Substitutions in a nanobody modelled against a DUF6434 protein

The target was a DUF6434 domain-containing protein from Gammaproteobacteria, possibly just one domain of it.

Target sequence: MDNVDWHKNHINDSTIITDSYKTTQNVRRYFKSKFGENFKFDRDFMNWINNATGLTMGDASEEWAKRQKSK

Starting nanobody: QVQLVESGGGLVQAGDSLTLSCAASGRTDSILAMGWFRQHPGKEREFVASIYSYSGTTYYADSVKGRFTISRDDVKNMVYLQMNSLKPEDTAVYYCAARRRRPGARPGEYYDYWGQGTQVTVSS

Folding the sequences together gives this model.
């Protein structure tokens, strides 16, 4: 099992979401780099990502993009 | 359950082009990404290309960048691998693969569904 320091490690599309996942400022920077400085978690997406162990951060970005167009 | 069926493999000469197809059926609405892997004789499967279902974002192994193109047809639930400028080193069994969300996945088992494979042979 890969250990990720969600506060310090570099996060990219290949980073696996582990059981230790936390929505940190490092995670927010990752999403802002992909979707812009106005990116904000909503409750539904926060819940989704907290249950996404085993997927990658690239997978999470795909899910976010899908959800935004349905709004 | 998702079923994947590859087609389009065959024998070609170096420099030729070939298109592989992968038909997906079953519960396909939850697929996050599809991709292609290949297995050279006596070696482990290696990543070739992948495409995300919604955004269409693509990733390629360094060995195929600029020569191979992955694409998808949402209506037909098809994924394609266009292989240009083929080399003898591209000779392998090519597998279509798909992944969905799953808790606790190990890195080596990242893709949940696999096709049967299709042989590509490139002669010099």
């Amino acid at each position: 099992m890969d250990n990720v320091d969600w506060h310090k490690n570099h996060i990219n599309d290949s980073t696996i979401i582990t059981d230790s996942y936390k929505t940190t400022q490092n995670v927010r920077r990752y999403f802002k780099s992909k979707f812009g400085e106005n990116f904000k978690f909503d409750r539904d997406f926060m819940n989704w990502i907290n249950n996404a162990t085993g997927l990658t951060m690239g997978d999470a970005s795909e899910e976010w993009a899908k959800r935004q167009k349905s709004k | 359950q998702v079923q994947l069926v590859e087609s389009g493999g065959g024998l070609v000469q170096a420099g030729d082009s070939l298109t592989l197809s992968c038909a997906a059926s079953g519960r396909t609405d939850s697929i996050l990404a599809m991709g292609w892997f290949r297995q050279h004789p006596g070696k482990e499967r290696e990543f070739v290309a992948s495409i995300y279902s919604y955004s269409g974002t693509t990733y390629y192994a360094d060995s195929v960048k600029g020569r191979f193109t992955i694409s998808r047809d949402d209506v037909k639930n098809m994924v394609y691998l266009q292989m240009n400028s083929l080399k003898p080193e591209d000779t392998a069994v090519y597998y279509c693969a798909a992944r969905r969300r799953r808790p606790g996945a190990r890195p080596g088992e990242y893709y949940d569904y696999w096709g049967q494979g299709t042989q590509v042979t490139v002669s010099s």

The site took in helical residues from Trp48 to Lys69, among them the acidic Asp59, Glu62 and Glu63, plus the Ala52 to Thr56 loop and loop residues near the amino terminus. Numbering ran sequentially along each chain, without an antibody scheme. All structures and binding effects here came from computation, not experiment. The starting nanobody, the initial working design, had no reliably modelled position on the target.

The first candidate put arginine in place of the binder's Tyr52, in CDR2, and methionine in place of Arg99, in CDR3. It ranked lower and was dropped. Neither it nor its parent docked convincingly, so contacts could not explain the difference.

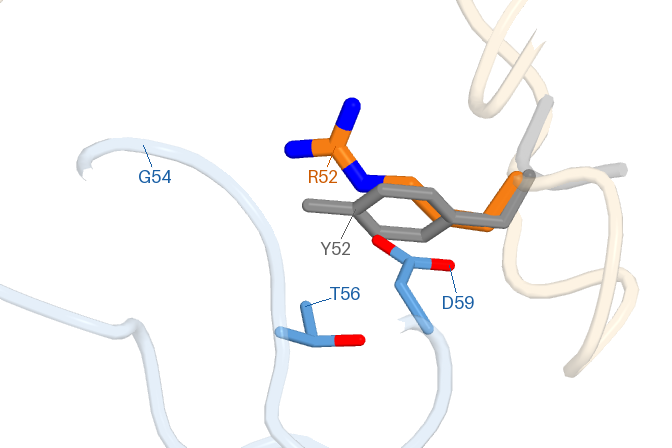
Arginine in place of Tyr52 near target Gly54, Thr56 and Asp59, with the old binder overlaid on the new pose (old side chain gray, new orange, target blue). Throughout, dashed lines are the polar contacts of just the one model drawn; the discussion ignores those that don't recur across predictions.

Proline in place of Tyr52, with lysine in place of Arg99, gave a predicted loss. Lysine preserved the charge while proline constrained the backbone, but with the pose still uncertain, neither could be singled out.

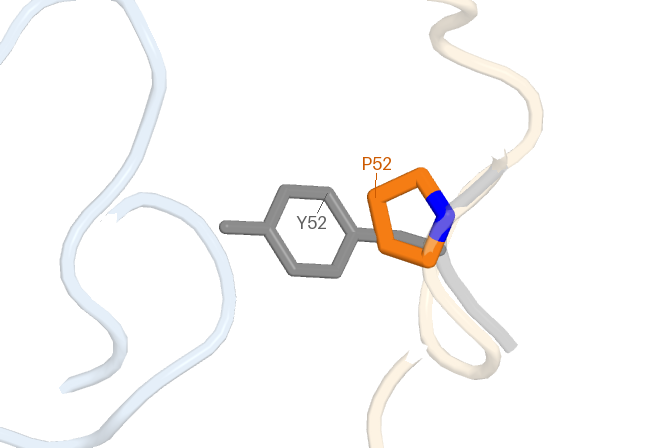
Proline in place of Tyr52, old binder overlaid on the new pose, with no target residue near enough to draw.

Valine in place of Pro107, in CDR3, left the ranking essentially unchanged. The valine found no consistent partner on the target and was not kept.

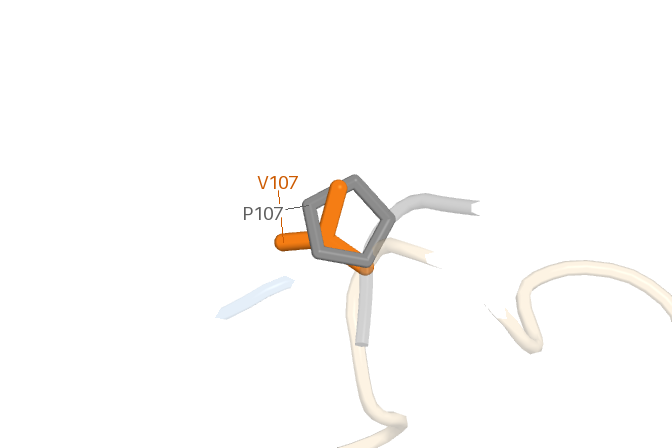
Valine in place of Pro107, old binder overlaid on the new pose, with no target residue in range.

With leucine in place of Tyr52 and tyrosine in place of Arg101, in CDR3, the modelled interaction got weaker. The pair removed an aromatic ring from one loop and added one to another, without settling the pose.

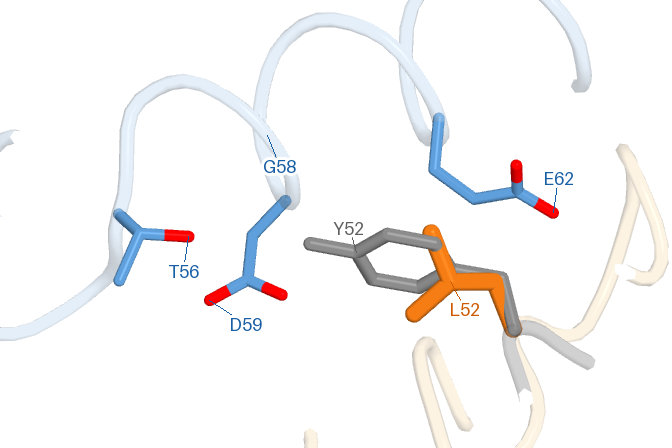
Leucine in place of Tyr52, beside target Thr56, Gly58, Asp59 and Glu62.

Arginine in place of Tyr52 returned, now with tyrosine in place of Arg99, and ranked lower. This exchange conserved the overall charge, but again left no trustworthy contacts to interpret.

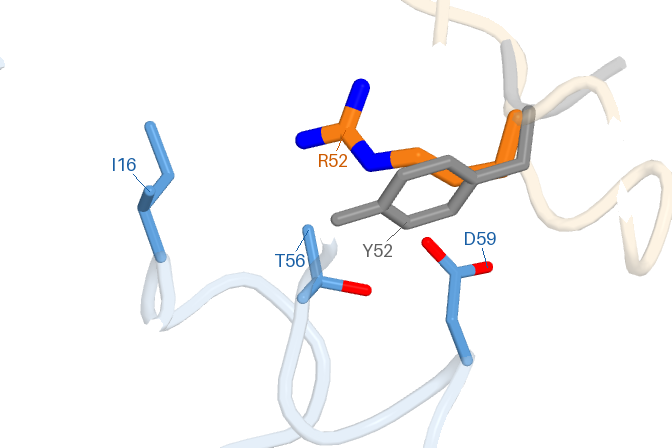
Arginine in place of Tyr52 near target Ile16, Thr56 and Asp59, old binder overlaid on the new pose.

Methionine in place of Tyr52, made alone, brought a predicted loss. The docking stayed ambiguous, though the result suggested that a flexible hydrophobic chain could not stand in for the tyrosine.

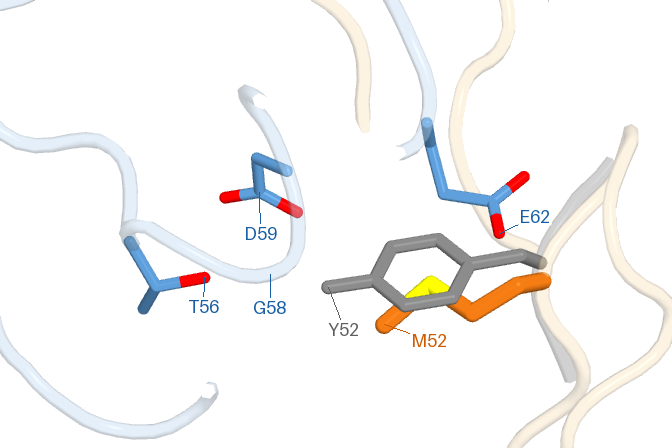
Methionine in place of Tyr52, with target Thr56, Gly58, Asp59 and Glu62.

Asparagine in place of Tyr52 also ranked lower, with no dependable pose. A small hydrogen-bonding group was apparently insufficient too, and the starting sequence remained the working design.

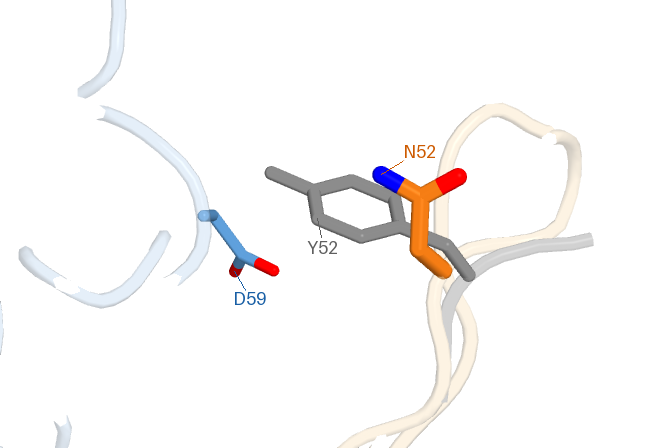
Asparagine in place of Tyr52 near target Asp59, old binder overlaid on the new pose.

The next candidate carried tryptophan in place of Tyr54, in CDR2, and isoleucine in place of Arg101. It gave a predicted gain and became the working design. Now there was a well-defined pose. The binder's Trp54 lay against target Glu62, Ala65, Lys66 and Lys69, with a backbone hydrogen bond to Glu62, while Ile101 rested on target Trp48 and Leu55. A broad indole suits alanine and the aliphatic stems of lysines, and isoleucine suits hydrophobic neighbours, but the credit could not be divided between them.

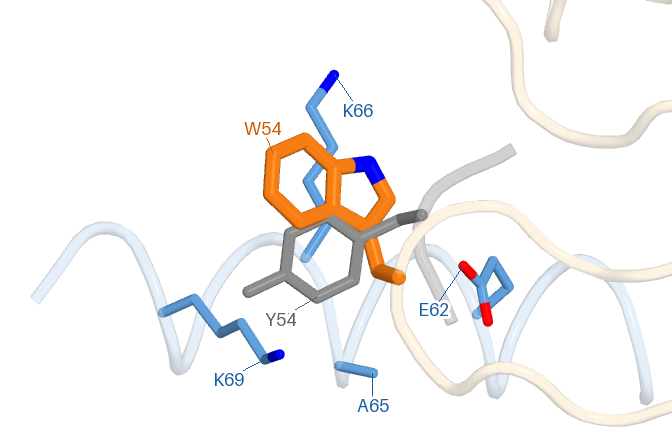
Tryptophan in place of Tyr54, with target Glu62, Ala65, Lys66 and Lys69.

Arginine in place of Trp54 made the modelled interaction much weaker, and the defined pose was lost. It presumably gave up the ring's packing along the helix while bringing positive charge toward target Lys66 and Lys69. Tryptophan stayed.

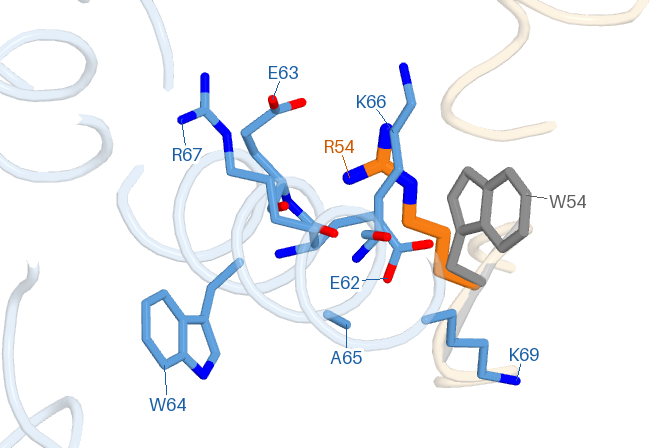
Arginine in place of Trp54, overlaid on the earlier pose beside target Glu62 through Arg67 and Lys69.

Threonine in place of Gly104, in CDR3, ranked about level. The glycine had only grazed target Asn51 and Thr53, whereas threonine formed a main-chain hydrogen bond with Thr53 and leaned on Gly54. Why these contacts brought no predicted benefit was unclear, and glycine was retained.

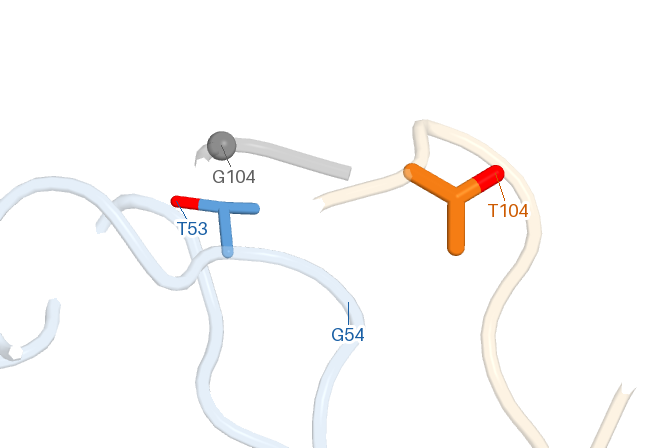
Threonine in place of Gly104 by target Thr53 and Gly54, old binder overlaid on the new pose.

Arginine in place of Tyr52, this time alone and in the current working design, produced a large predicted loss. The tyrosine had lain over target Gly58, Asp59 and Glu62, hydrogen-bonding to both the side chain and backbone of Asp59. With arginine no reliable pose remained. Despite the acidic neighbours, a flat ring fitting over the glycine probably mattered more than complementary charge.

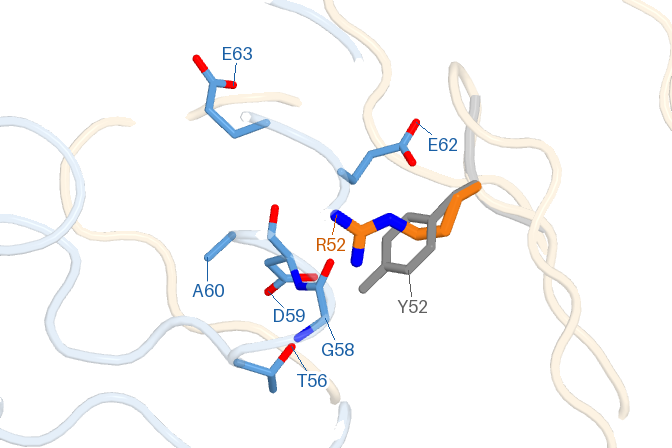
Arginine in place of Tyr52, overlaid on the earlier pose near target Thr56, Gly58, Asp59, Glu62 and Glu63.

Tyrosine in place of Ser55, in CDR2, ranked far lower. The serine had engaged target Glu62 through both backbone and side-chain hydrogen bonds, and the candidate could not be placed with confidence. Tyrosine also has a hydroxyl, but its ring likely held that group too far out and crowded the helix.

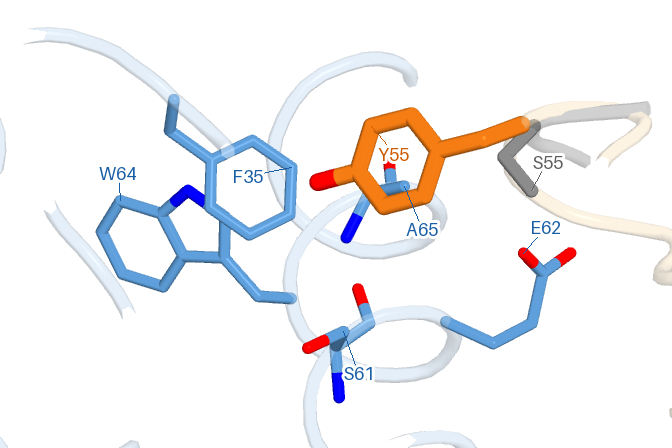
Tyrosine in place of Ser55, overlaid on the earlier pose near target Phe35, Ser61, Glu62, Trp64 and Ala65.

With glutamine in place of Tyr52, the modelled interaction weakened sharply and the pose became uncertain. An amide could in principle hydrogen-bond to target Asp59, but offers less surface to cover Gly58 and Glu62. Like the earlier substitutions here, this pointed to a need for ring and hydroxyl together.

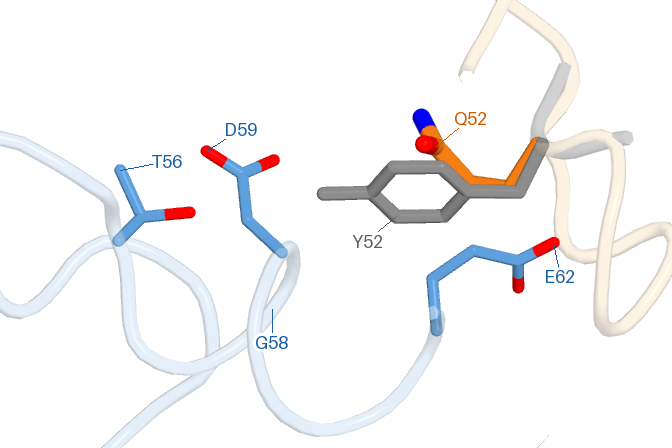
Glutamine in place of Tyr52, overlaid on the earlier pose with target Thr56, Gly58, Asp59 and Glu62.

Arginine in place of Leu32, in CDR1, ranked higher and was carried forward. Leucine had simply rested against target Asp59 and Glu62. Arginine formed salt bridges with Glu62 and Glu63, hydrogen-bonded to the Glu62 backbone, and lay along Glu62 and Lys66. Pairing with the acids evidently outweighed the nearby like charge of Lys66. The binder's Ile101 also picked up contact with Asp59 and Glu62.

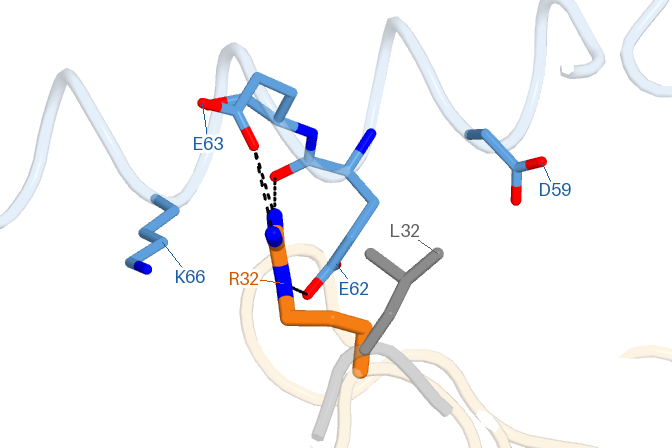
Arginine in place of Leu32, with target Asp59, Glu62, Glu63 and Lys66.

Isoleucine in place of Glu109, in CDR3, strengthened the modelled interaction and joined the working design. The glutamate had no lasting contact, but isoleucine settled against target Thr56, and the binder's Gly108 gained a main-chain hydrogen bond with target Gly54. The branched side chain may have helped seat the loop, and removing an acid may also have suited this acidic site.

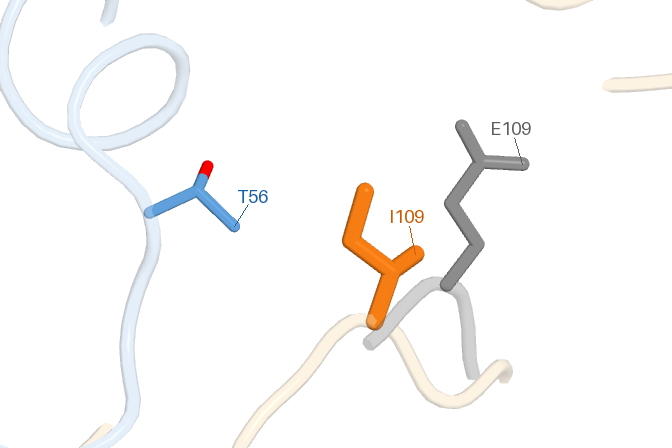
Isoleucine in place of Glu109, with target Thr56.

Leucine in place of Arg32, together with glutamine in place of Ile101, gave a predicted loss and was set aside. Leucine returned to target Asp59 and Glu62, forfeiting the salt bridges. Glutamine kept the isoleucine's contact with Leu55, lost those with Asp59 and Glu62, touched Trp48 and hydrogen-bonded to Glu63. Elsewhere, binder Pro103 met target Leu55, and binder Gly104 made a main-chain hydrogen bond with Thr53. Given the earlier result at position 32, losing arginine was a plausible cause, but glutamine's own effect was not isolated.

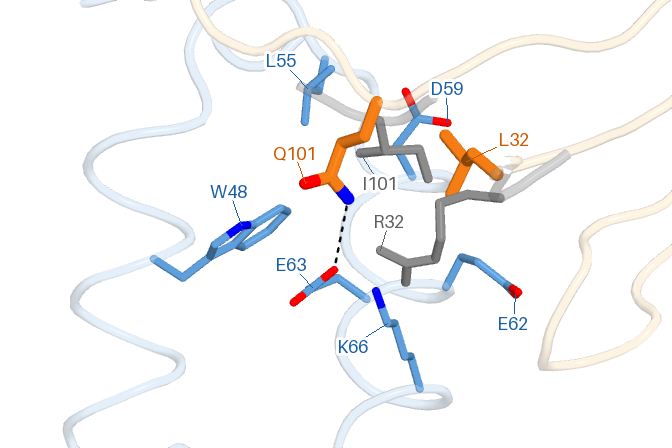
Leucine in place of Arg32 and glutamine in place of Ile101, with target Trp48, Leu55, Asp59, Glu62, Glu63 and Lys66.

The best design overall carried Arg32, Trp54, Ile101 and Ile109. It ranked far above the start and had a confidently predicted interface.

Final nanobody: QVQLVESGGGLVQAGDSLTLSCAASGRTDSIRAMGWFRQHPGKEREFVASIYSWSGTTYYADSVKGRFTISRDDVKNMVYLQMNSLKPEDTAVYYCAARRIRPGARPGIYYDYWGQGTQVTVSS

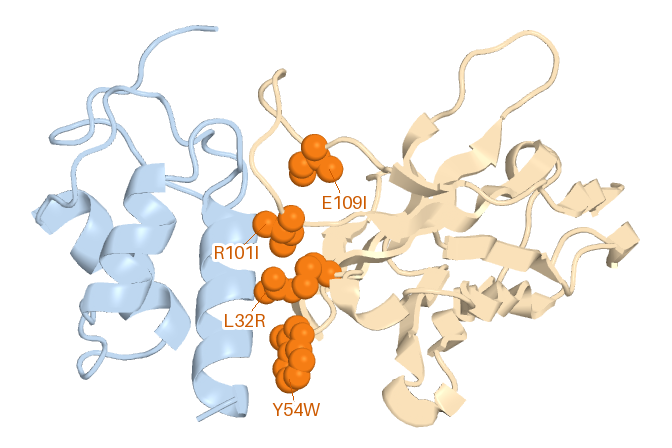
The final complex, target pale blue and binder pale orange, with side chains that differ from the start as orange spheres.

Taken together, the predictions favored a binder gathered around the target helix bearing Asp59 and Glu62. CDR2 was best served by tyrosine at 52 over Gly58 and Asp59, a large aromatic at 54 along Ala65, Lys66 and Lys69, and a small hydrogen-bonding serine at 55 beside Glu62. Arginine was favored at binder position 32, facing Glu62 and Glu63. In CDR3, the predictions favored isoleucine at 109 against Thr56 and at 101 against Leu55, although the latter was never tested alone. The final model also had binder Arg99 salt-bridged to Asp59, Tyr59 hydrogen-bonded to Asp13, and Pro107 against Met1 and Ile16, contacts whose individual worth was not established.

The predictions argued against replacing Tyr52, enlarging Ser55 to an aromatic, or putting arginine at 54. Positive charge was favored where it could reach the target's acids without displacing a well-seated ring.